Target, the Heat shock protein DnaJ domain protein from Bacteria, possibly one domain of it: MYPFLVFSLPHDATDEQVEARYRALARVCPPDRAGAAFAIVGAAYEQLRNARARVRTRLFYREVDPAALWRDYAAWLRLRPRRRLSPAALARLIRGREGGAPRHP
Binder, a 74-residue minibinder, as it stands at the start: SVDELLDLAVEVLAKKFGIKDKKKLRKELEKLYEEAEKHLKEEGLDDIPPEEKVVYVFEFAETLLELKREKEKQ

A model of the two together, with the target as the first chain:
Amino acid sequence: MYPFLVFSLPHDATDEQVEARYRALARVCPPDRAGAAFAIVGAAYEQLRNARARVRTRLFYREVDPAALWRDYAAWLRLRPRRRLSPAALARLIRGREGGAPRHP
Amino acid sequence: SVDELLDLAVEVLAKKFGIKDKKKLRKELEKLYEEAEKHLKEEGLDDIPPEEKVVYVFEFAETLLELKREKEKQ
Repeated sequence: MYPFLVFSLPHDATDEQVEARYRALARVCPPDRAGAAFAIVGAAYEQLRNARARVRTRLFYREVDPAALWRDYAAWLRLRPRRRLSPAALARLIRGREGGAPRHP
Repeated sequence: SVDELLDLAVEVLAKKFGIKDKKKLRKELEKLYEEAEKHLKEEGLDDIPPEEKVVYVFEFAETLLELKREKEKQ
């Protein structure tokens, strides 16, 4: 599973953003009720936990089949706890991606 | 609305990736939305609100564009 999609983070995410997303996901995916989701979150964290891991992950996935990538993403969306967000909140999520994270050449 | 969120997604992605042809990008996002509906239905997620599906399409499109940029750096 592509860890940037699991964490809902762009490729230029920082260590701080990864740590914050990990804590948020772990809170809603407890191992006793969401063991499969918790395992996916833990594996994604190891692939994102520092800048070198994030670079390695991006390079490893550069040849991935988009259809396979989407199937994995949909499977993750099934496993994670559902939250209903207002259209205004959804718009804020999209706007938040406009360029907040530091660039990493 | 779905249309409003798709327009917003086009603006954000076009600015982030330097895409000039926003009409083509909008059509590509609409195609991804149709593909997303098929995959989400296969996972039993056909009750997801249409506006929420736009966010998932947006994140996926952003990822594809980021991965394409990685390939071009080779």

The site is a greasy surface ringed with positive charge. Target residues Leu5, Leu69, Trp70, Tyr73, Leu77, Leu90, Ala91 and Ile94 offer hydrophobic packing, while Arg58, Arg78, Arg80, Arg82 and Arg97 supply charge around them. The binder meets this surface with three helices. Leu5, Leu8 and Val12 of helix 1 pack near target Ile94, Ala36 and His39 of helix 2 rest on target Trp70, and helix 3 runs across the middle, with Phe60 against Leu69, Trp70 and Tyr73. The structures and the binding outcomes here are all computational estimates, and nothing has been measured in the laboratory.

Problem: In helix 2 of the binder, Ala36 packs on target Trp70. The variant carries Ala36→Leu. Does this swap make the binder stick better to the target?
Solution: No, predicted binding stays roughly where it was, and the starting design remains the running best. Leu36 packs on the same Trp70, and binder Glu59 gains a salt bridge with target Arg83. The larger side chain probably adds little because it meets no new partner.

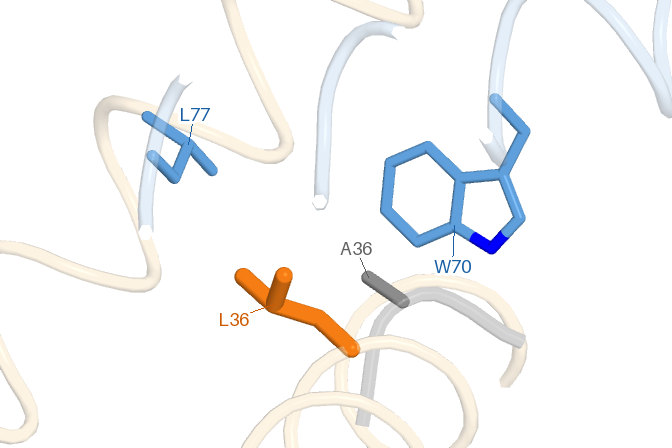
Close-up of Ala36→Leu, with the old side chain in gray, the new one in orange and target residues Trp70 and Leu77 in blue. Only one of the repeated predictions is pictured each time, with dashes for its possible hydrogen bonds; the text counts only contacts that most of the models share.

Problem: Lys15, in helix 1 of the binder, packs on target Glu98 and forms a salt bridge with it. Does Lys15→Arg make the association less stable?
Solution: No, predicted stability is about the same, so the running best is unchanged. Arg15 keeps the salt bridge with Glu98. Both side chains are long and positive, which likely explains the small effect.

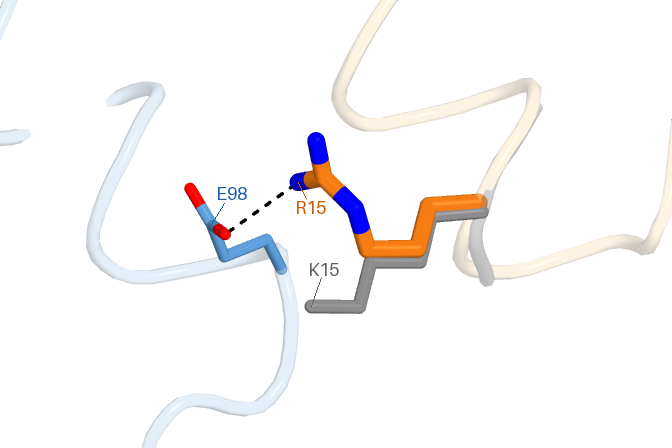
Close-up of Lys15→Arg beside target residue Glu98.

Problem: Tyr56 in helix 3 packs on target Tyr73 and Leu77 and hydrogen-bonds to Arg80. Its neighbor Val57 has no steady target contact. Will Tyr56→Thr together with Val57→Met let the binder engage the target more strongly?
Solution: No, about as strongly, by prediction, and the running best stays. Thr56 still packs on Tyr73 and Leu77 but loses the hydrogen bond, and Met57 finds no partner. Elsewhere, binder Glu52 gains packing and a salt bridge with target Arg83, and Val55 reaches Leu93. The new charge pairing may offset the lost hydrogen bond.

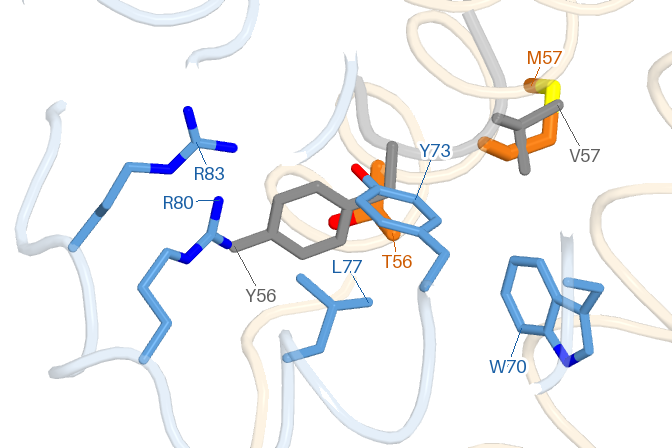
Close-up of Tyr56→Thr and Val57→Met, with target residues Trp70, Tyr73, Leu77, Arg80 and Arg83.

Problem: Asp47, in a binder loop, forms a salt bridge with target Arg82, while Lys73, late in helix 3, has no steady contact. Does the pair Asp47→Glu and Lys73→Leu reduce the binder's affinity for the target?
Solution: No, predicted affinity is left as it is, and the running best is kept. Neither Glu47 nor Leu73 holds a steady target contact, so the Arg82 salt bridge is gone. That bridge perhaps contributes little here, although two swaps made together cannot settle the point.

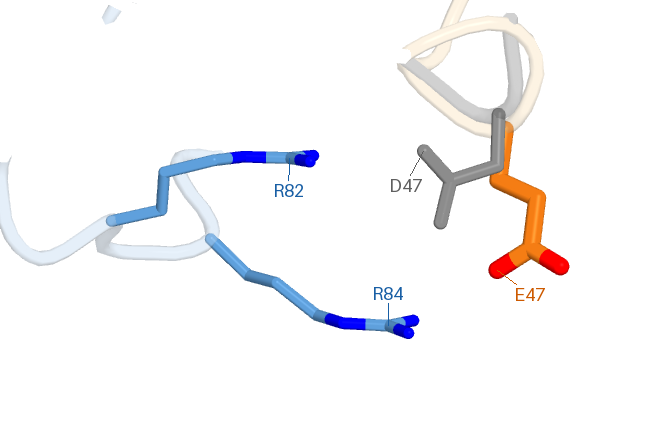
Close-up of Asp47→Glu, with target residues Arg82 and Arg84.

Problem: Two acids of helix 3 are replaced. Glu59 hydrogen-bonds to target Ser8 and Tyr73 and pairs with Arg97; Glu66 packs on Pro10 and His11 and hydrogen-bonds to the backbone of His11. Should Glu59→Ser plus Glu66→Lys go into the affinity-maturation round?
Solution: No; the pair is predicted to undermine binding, and the running best stands. Ser59 makes only light contact with Leu5, Tyr73 and Arg97. Lys66 still packs on His11 but brings a positive charge near Arg97. Binder Leu67 trades His11 for Tyr2, and Lys71 loses its salt bridge with target Glu63. Removing negative charge near an arginine is a likely cause, but the two swaps cannot be separated.

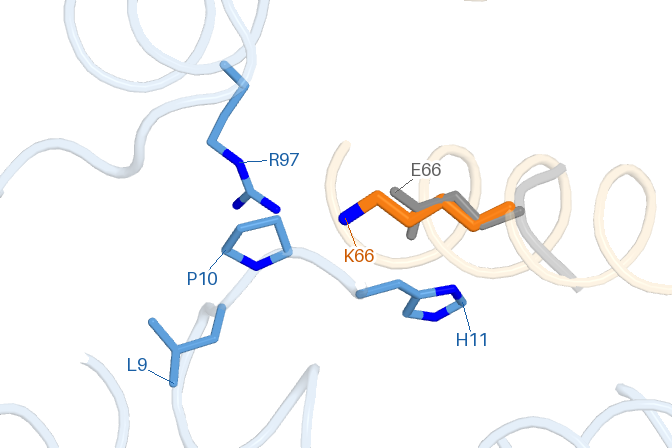
Close-up of Glu66→Lys, with target residues Leu9, Pro10, His11 and Arg97.

Problem: Phe58 in helix 3 packs on target Ile94 and Arg97, next to Glu59 with its contacts to Ser8, Tyr73 and Arg97. Suppose Phe58→Leu and Glu59→Trp were present. Would this binder become a poorer binder of the target?
Solution: No, the prediction is about as good as before, and nothing is carried forward. Leu58 keeps Ile94 only, while Trp59 packs on Ser8, Arg97 and Pro102. The broad aromatic surface of Trp may compensate for the polar contacts that Glu59 gave.

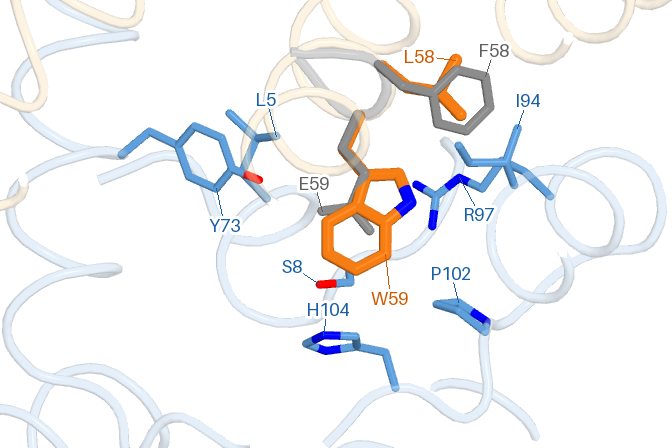
Close-up of Glu59→Trp and Phe58→Leu, with target residues Leu5, Ser8, Tyr73, Ile94, Arg97, Pro102 and His104.

Problem: Val55, on helix 3, packs on target Leu90 and Ile94. Does Val55→Ala make the binder stick better?
Solution: No, predicted binding hardly moves, and the running best is retained. Ala55 has only a light touch on Leu90. A loss might be expected from the smaller side chain, so the contacts do not explain why the outcome is level.

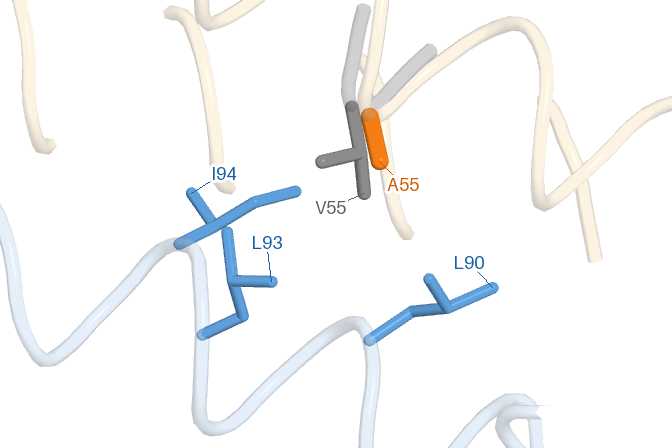
Close-up of Val55→Ala, with target residues Leu90, Leu93 and Ile94.

Problem: The same Val55, packed on Leu90 and Ile94, can also be made acidic. Does Val55→Asp make the association less stable?
Solution: No, stability is predicted to be about the same, and the running best does not change. Asp55 still packs on Leu90 and forms a salt bridge with target Arg103. In exchange, binder Glu59 loses its salt bridge with Arg97 and Glu62 its packing there, while Glu59 reaches Leu5 and Glu51 reaches Pro87. Lys16 also comes near Arg97, a like charge. The gains and losses plausibly cancel.

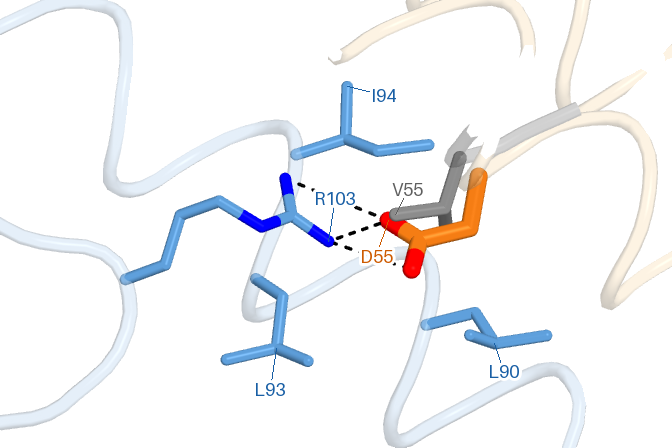
Close-up of Val55→Asp, with target residues Leu90, Leu93, Ile94 and Arg103.

Problem: Near the end of helix 3, Glu70 packs on target Arg58 and forms a salt bridge with it. Will Glu70→Lys let the binder engage the target more strongly?
Solution: No, less strongly, according to the prediction, and the swap is dropped. Lys70 has no steady target contact. Binder Glu66 also loses Pro10, though Tyr56 gains packing on Arg80. The likely reason is charge: a lysine cannot pair with Arg58 and should repel it.

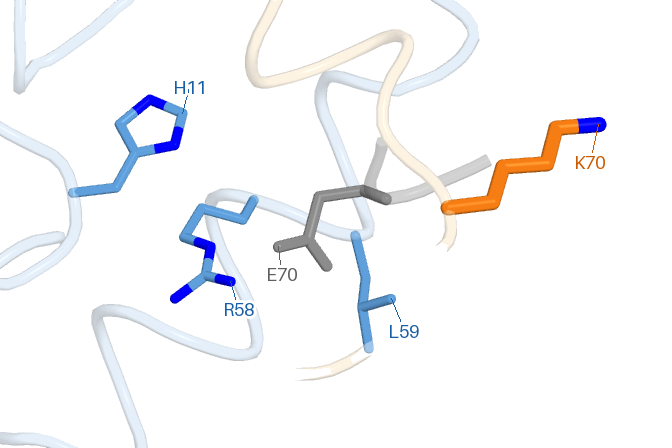
Close-up of Glu70→Lys, with target residues His11, Arg58 and Leu59.

Problem: Ala9 in helix 1 lightly touches target Ile94, and Glu62 in helix 3 packs on Arg97 and forms a salt bridge with it. Does Ala9→Gly with Glu62→Asp reduce the binder's affinity?
Solution: No, predicted affinity is unchanged, and so is the running best. Gly9 keeps the light touch and Asp62 keeps the salt bridge. Binder Tyr56 also packs on Arg80, and Leu67 on Tyr2. Preserving the negative charge at 62 probably helps hold binding level.

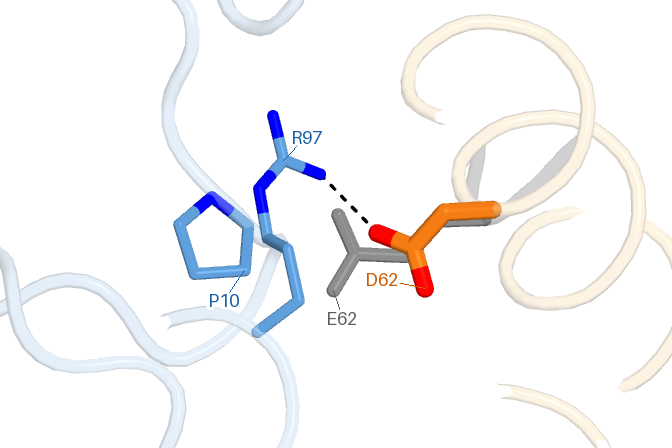
Close-up of Glu62→Asp, with target residues Pro10 and Arg97.

Problem: Back at Glu70, which packs on and pairs with target Arg58, the acid can be kept but shortened. Should Glu70→Asp go into the affinity-maturation round?
Solution: Yes; it is predicted to boost binding, and the design with Asp70 becomes the running best. Asp70 keeps the salt bridge with Arg58 and adds a hydrogen bond to target His11. That second polar partner is the likely source of the gain.

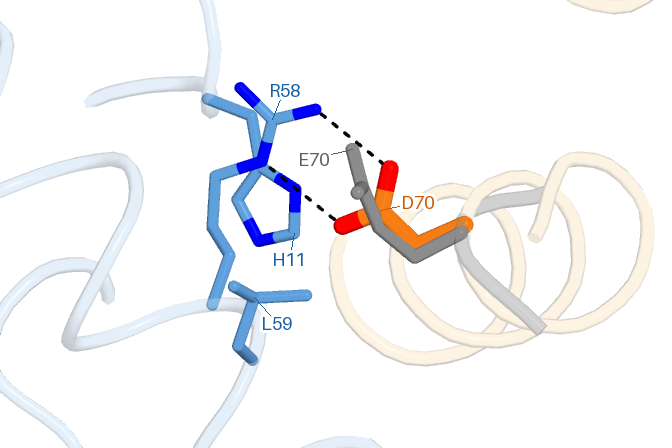
Close-up of Glu70→Asp, with target residues His11, Arg58 and Leu59.

Problem: In helix 3 of the running best, Glu51 lightly touches target Leu90, while Tyr56 packs on Tyr73, Leu77 and Arg80 and hydrogen-bonds to Arg80. Suppose Glu51→Tyr and Tyr56→Asp were present. Would this binder become a poorer one?
Solution: No, it is predicted to be about as good as before, and the Asp70 design stays in front. Tyr51 packs on Pro87. Asp56 still packs on Tyr73 and Leu77, adds a backbone hydrogen bond to Tyr73, and forms salt bridges with Arg80 and Arg83. Binder Glu59 loses its hydrogen bond to Tyr73, and Lys71 its packing on Arg62. Charge pairing at 56 may stand in for the lost aromatic ring.

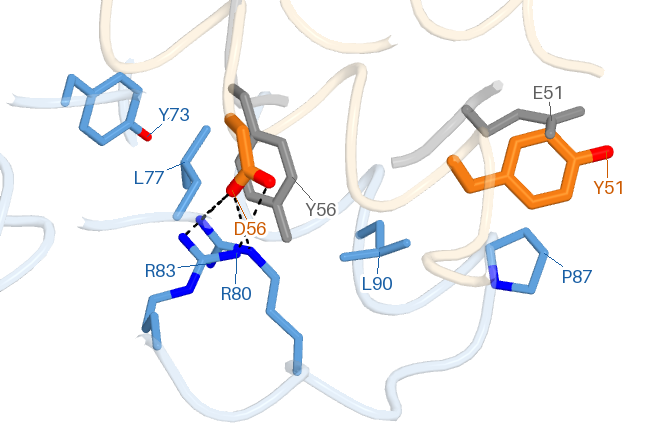
Close-up of Tyr56→Asp and Glu51→Tyr, with target residues Tyr73, Leu77, Arg80, Arg83, Pro87 and Leu90.

Problem: Phe58 packs on target Ile94 and Arg97, and one turn along helix 3 Glu62 forms a salt bridge with Arg97. Does the pair Phe58→Tyr and Glu62→Arg make the binder stick better?
Solution: Yes, predicted binding improves, and both swaps join Asp70 in the running best. Tyr58 still packs on Ile94 and hydrogen-bonds to its backbone. Arg62 gives up Arg97 and packs on Pro10, while binder Leu67 gains Tyr2. Val12 and Lys15 lose their contacts with Glu98. Tyr58 may help by adding a polar contact to an aromatic ring, but the share due to each swap is unknown.

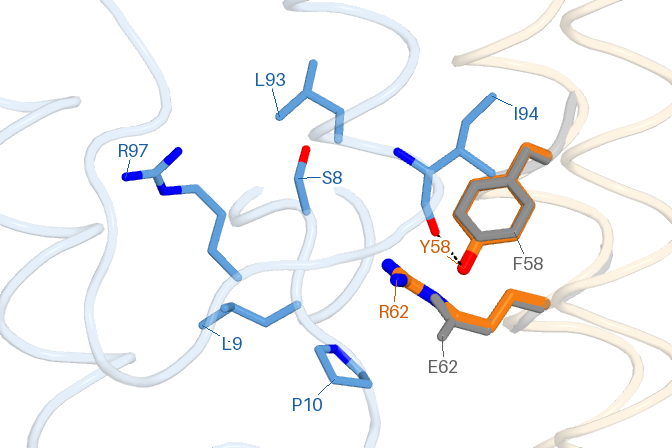
Close-up of Phe58→Tyr and Glu62→Arg, with target residues Ser8, Leu9, Pro10, Leu93, Ile94 and Arg97.

Problem: Val12 in helix 1 packs on target Ile94; Tyr56 in helix 3 packs on Tyr73 and Leu77 and hydrogen-bonds to Arg80. Does Val12→Asp with Tyr56→Asp make the association less stable?
Solution: No, the predicted stability is about the same, and the running best holds. Asp12 only lightly touches Ile94. Asp56 again forms salt bridges with Arg80 and Arg83, and Glu52 gains packing and a hydrogen bond to the backbone of Arg83. Glu59 pairs with Arg83 too, while Glu43 loses Ala74 and Leu45 loses Leu77. New polar contacts may balance the weaker packing.

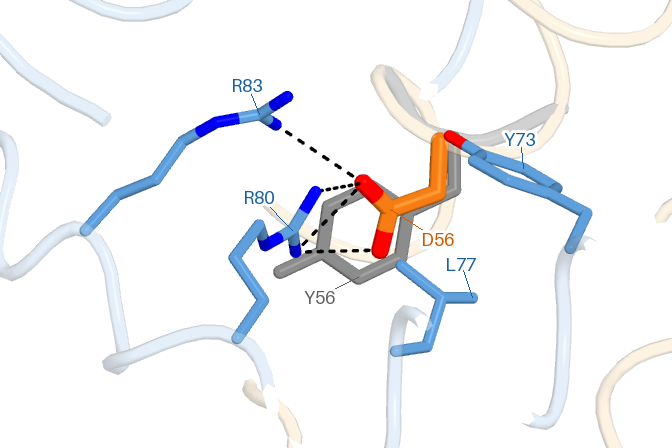
Close-up of Tyr56→Asp, with target residues Tyr73, Leu77, Arg80 and Arg83.

Problem: Leu45, in a binder loop, packs on target Leu77 and Arg78, and Glu52 in helix 3 packs on Leu90. Will Leu45→Ile plus Glu52→Gln let the binder engage the target more strongly?
Solution: Yes, more strongly, by prediction, and both swaps are carried forward. Gln52 hydrogen-bonds to the backbone of Arg83 and Leu85 and packs on Leu90 and Pro105. Ile45 keeps only Arg78. Binder Glu43 gains Ala75 and Arg78, and Ile48 gains Arg82, whereas His39 and Leu40 lose contacts with Trp70 and Tyr56 loses its hydrogen bond to Arg80. The new Gln52 hydrogen bonds are a plausible reason, though the pair was not split.

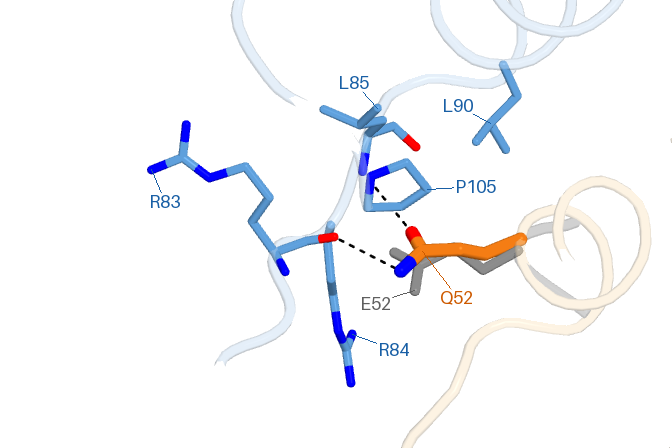
Close-up of Glu52→Gln, with target residues Arg83, Arg84, Leu85, Leu90 and Pro105.

Problem: Glu42 in helix 2 has no steady target contact, and Pro49, in a loop, packs on target Arg84. Does Glu42→Lys with Pro49→Asp reduce the binder's affinity?
Solution: Yes, predicted affinity falls, and the running best is kept. Asp49 gains a salt bridge with Arg84, and Lys42 still touches nothing steadily. However, Gln52 loses its hydrogen bonds to the backbone of Arg83 and Leu85 and its packing on Leu90, while Tyr56 regains Arg80. The lost Gln52 contacts probably outweigh the new salt bridge.

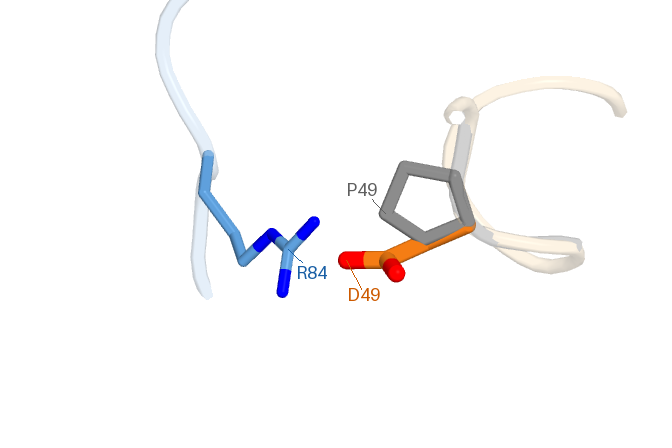
Close-up of Pro49→Asp beside target residue Arg84.

Problem: Helix 2 holds both Ala36, packed on target Trp70, and Glu42, which lacks a steady contact. Should Ala36→Leu and Glu42→Lys go together into the affinity-maturation round?
Solution: No; together they are predicted to undermine binding, and the running best remains. Leu36 still packs on Trp70 and Lys42 has no steady contact. Nearby, Glu35 gains Trp70, His39 shifts from Trp70 to Ala74, and Glu43 loses Ala74 and Ala75. Tyr56 adds a backbone hydrogen bond to Tyr73. The bulkier Leu36 may disturb how helix 2 sits, but this pair alone does not show it.

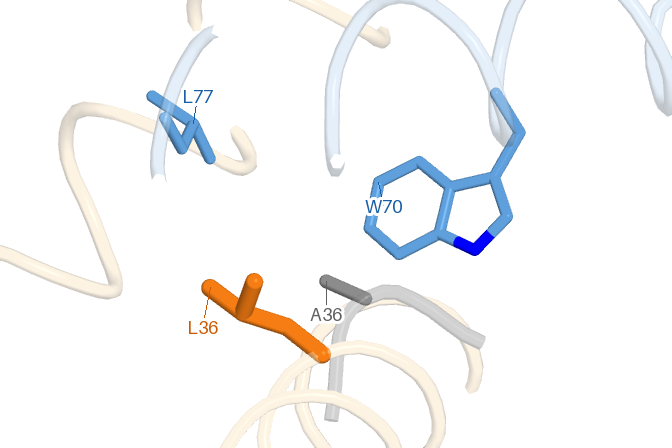
Close-up of Ala36→Leu, with target residues Trp70 and Leu77.

Problem: Now Ala36→Leu is placed alone in the running best, where Ala36 packs on Trp70. Suppose it were present. Would this binder become a poorer binder of the target?
Solution: Yes, a far poorer one, by prediction, and Ala36 stays. Leu36 keeps Trp70, but Gln52 loses its hydrogen bond to the backbone of Leu85 and its packing on Pro105, and Tyr56 loses its hydrogen bond to the backbone of Pro105. The same swap is neutral in the starting design, so the added bulk may be costly only once these helix 3 contacts exist.

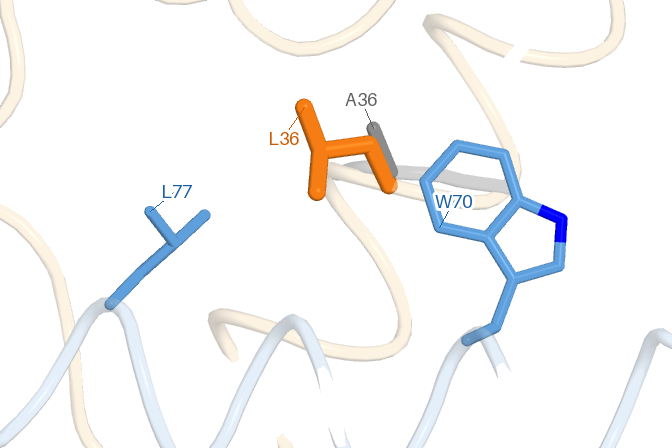
Close-up of Ala36→Leu in the running best, with target residues Trp70 and Leu77.

Problem: Glu42 has no steady target contact, and Glu51 in helix 3 only lightly touches Leu90. Does Glu42→Lys with Glu51→Asp make the binder stick better?
Solution: No, predicted binding stays roughly level, and the running best is not replaced. Asp51 packs on Leu90, Lys42 remains without a steady contact, and His39 gains Arg71. Both positions seem to lie at the margin of the interface, which would suit a small effect.

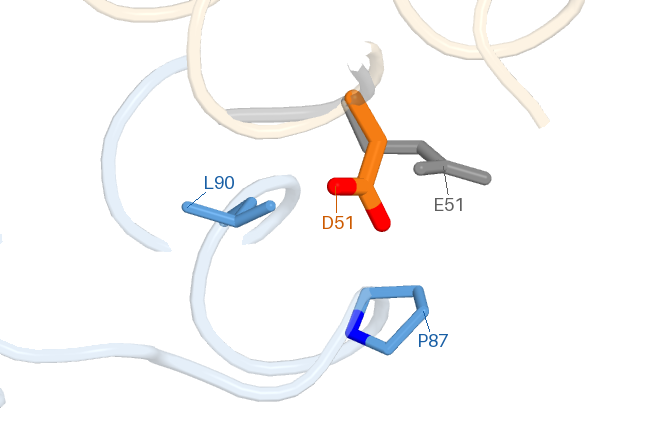
Close-up of Glu51→Asp, with target residues Pro87 and Leu90.

The overall best is therefore the design carrying Leu45→Ile, Glu52→Gln, Phe58→Tyr, Glu62→Arg and Glu70→Asp, predicted to bind far better than the starting design: SVDELLDLAVEVLAKKFGIKDKKKLRKELEKLYEEAEKHLKEEGIDDIPPEQKVVYVYEFARTLLELKRDKEKQ

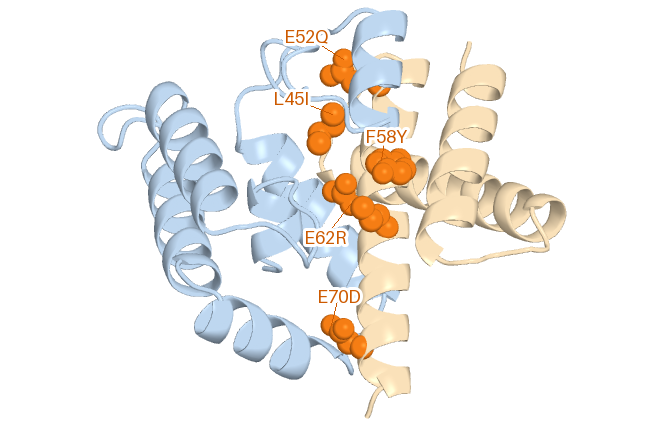
The whole final complex, with the target in pale blue, the binder in pale orange and the side chains that differ from the start as orange spheres.

Problem: What does this target want from a binder?
Solution: The predictions favor a hydrophobic core edged with well-placed polar groups. In the final model, Leu5, Leu8 and Val12 of helix 1 cover Leu90, Ala91 and Ile94, and Phe60 fills the space by Leu5, Leu69, Trp70 and Tyr73. Position 70 wants a short acid facing Arg58 and His11; Glu is weaker there and Lys worse still. Position 52 appears to suit Gln, which reaches the backbone of Arg83 and Leu85, and position 58 appears to suit Tyr, which packs on Ile94 and bonds to its backbone, though both arrived with partner swaps. Position 36 is best kept small, since Leu is harmless early but very costly in the improved design. Positions 55 and 56 tolerate quite different side chains, at least in the backgrounds tried. What the predictions advise against is placing positive charge by Arg58, stripping the acids at 59 and 66 together, and gaining a salt bridge at the loop edge at the expense of the Gln52 contacts.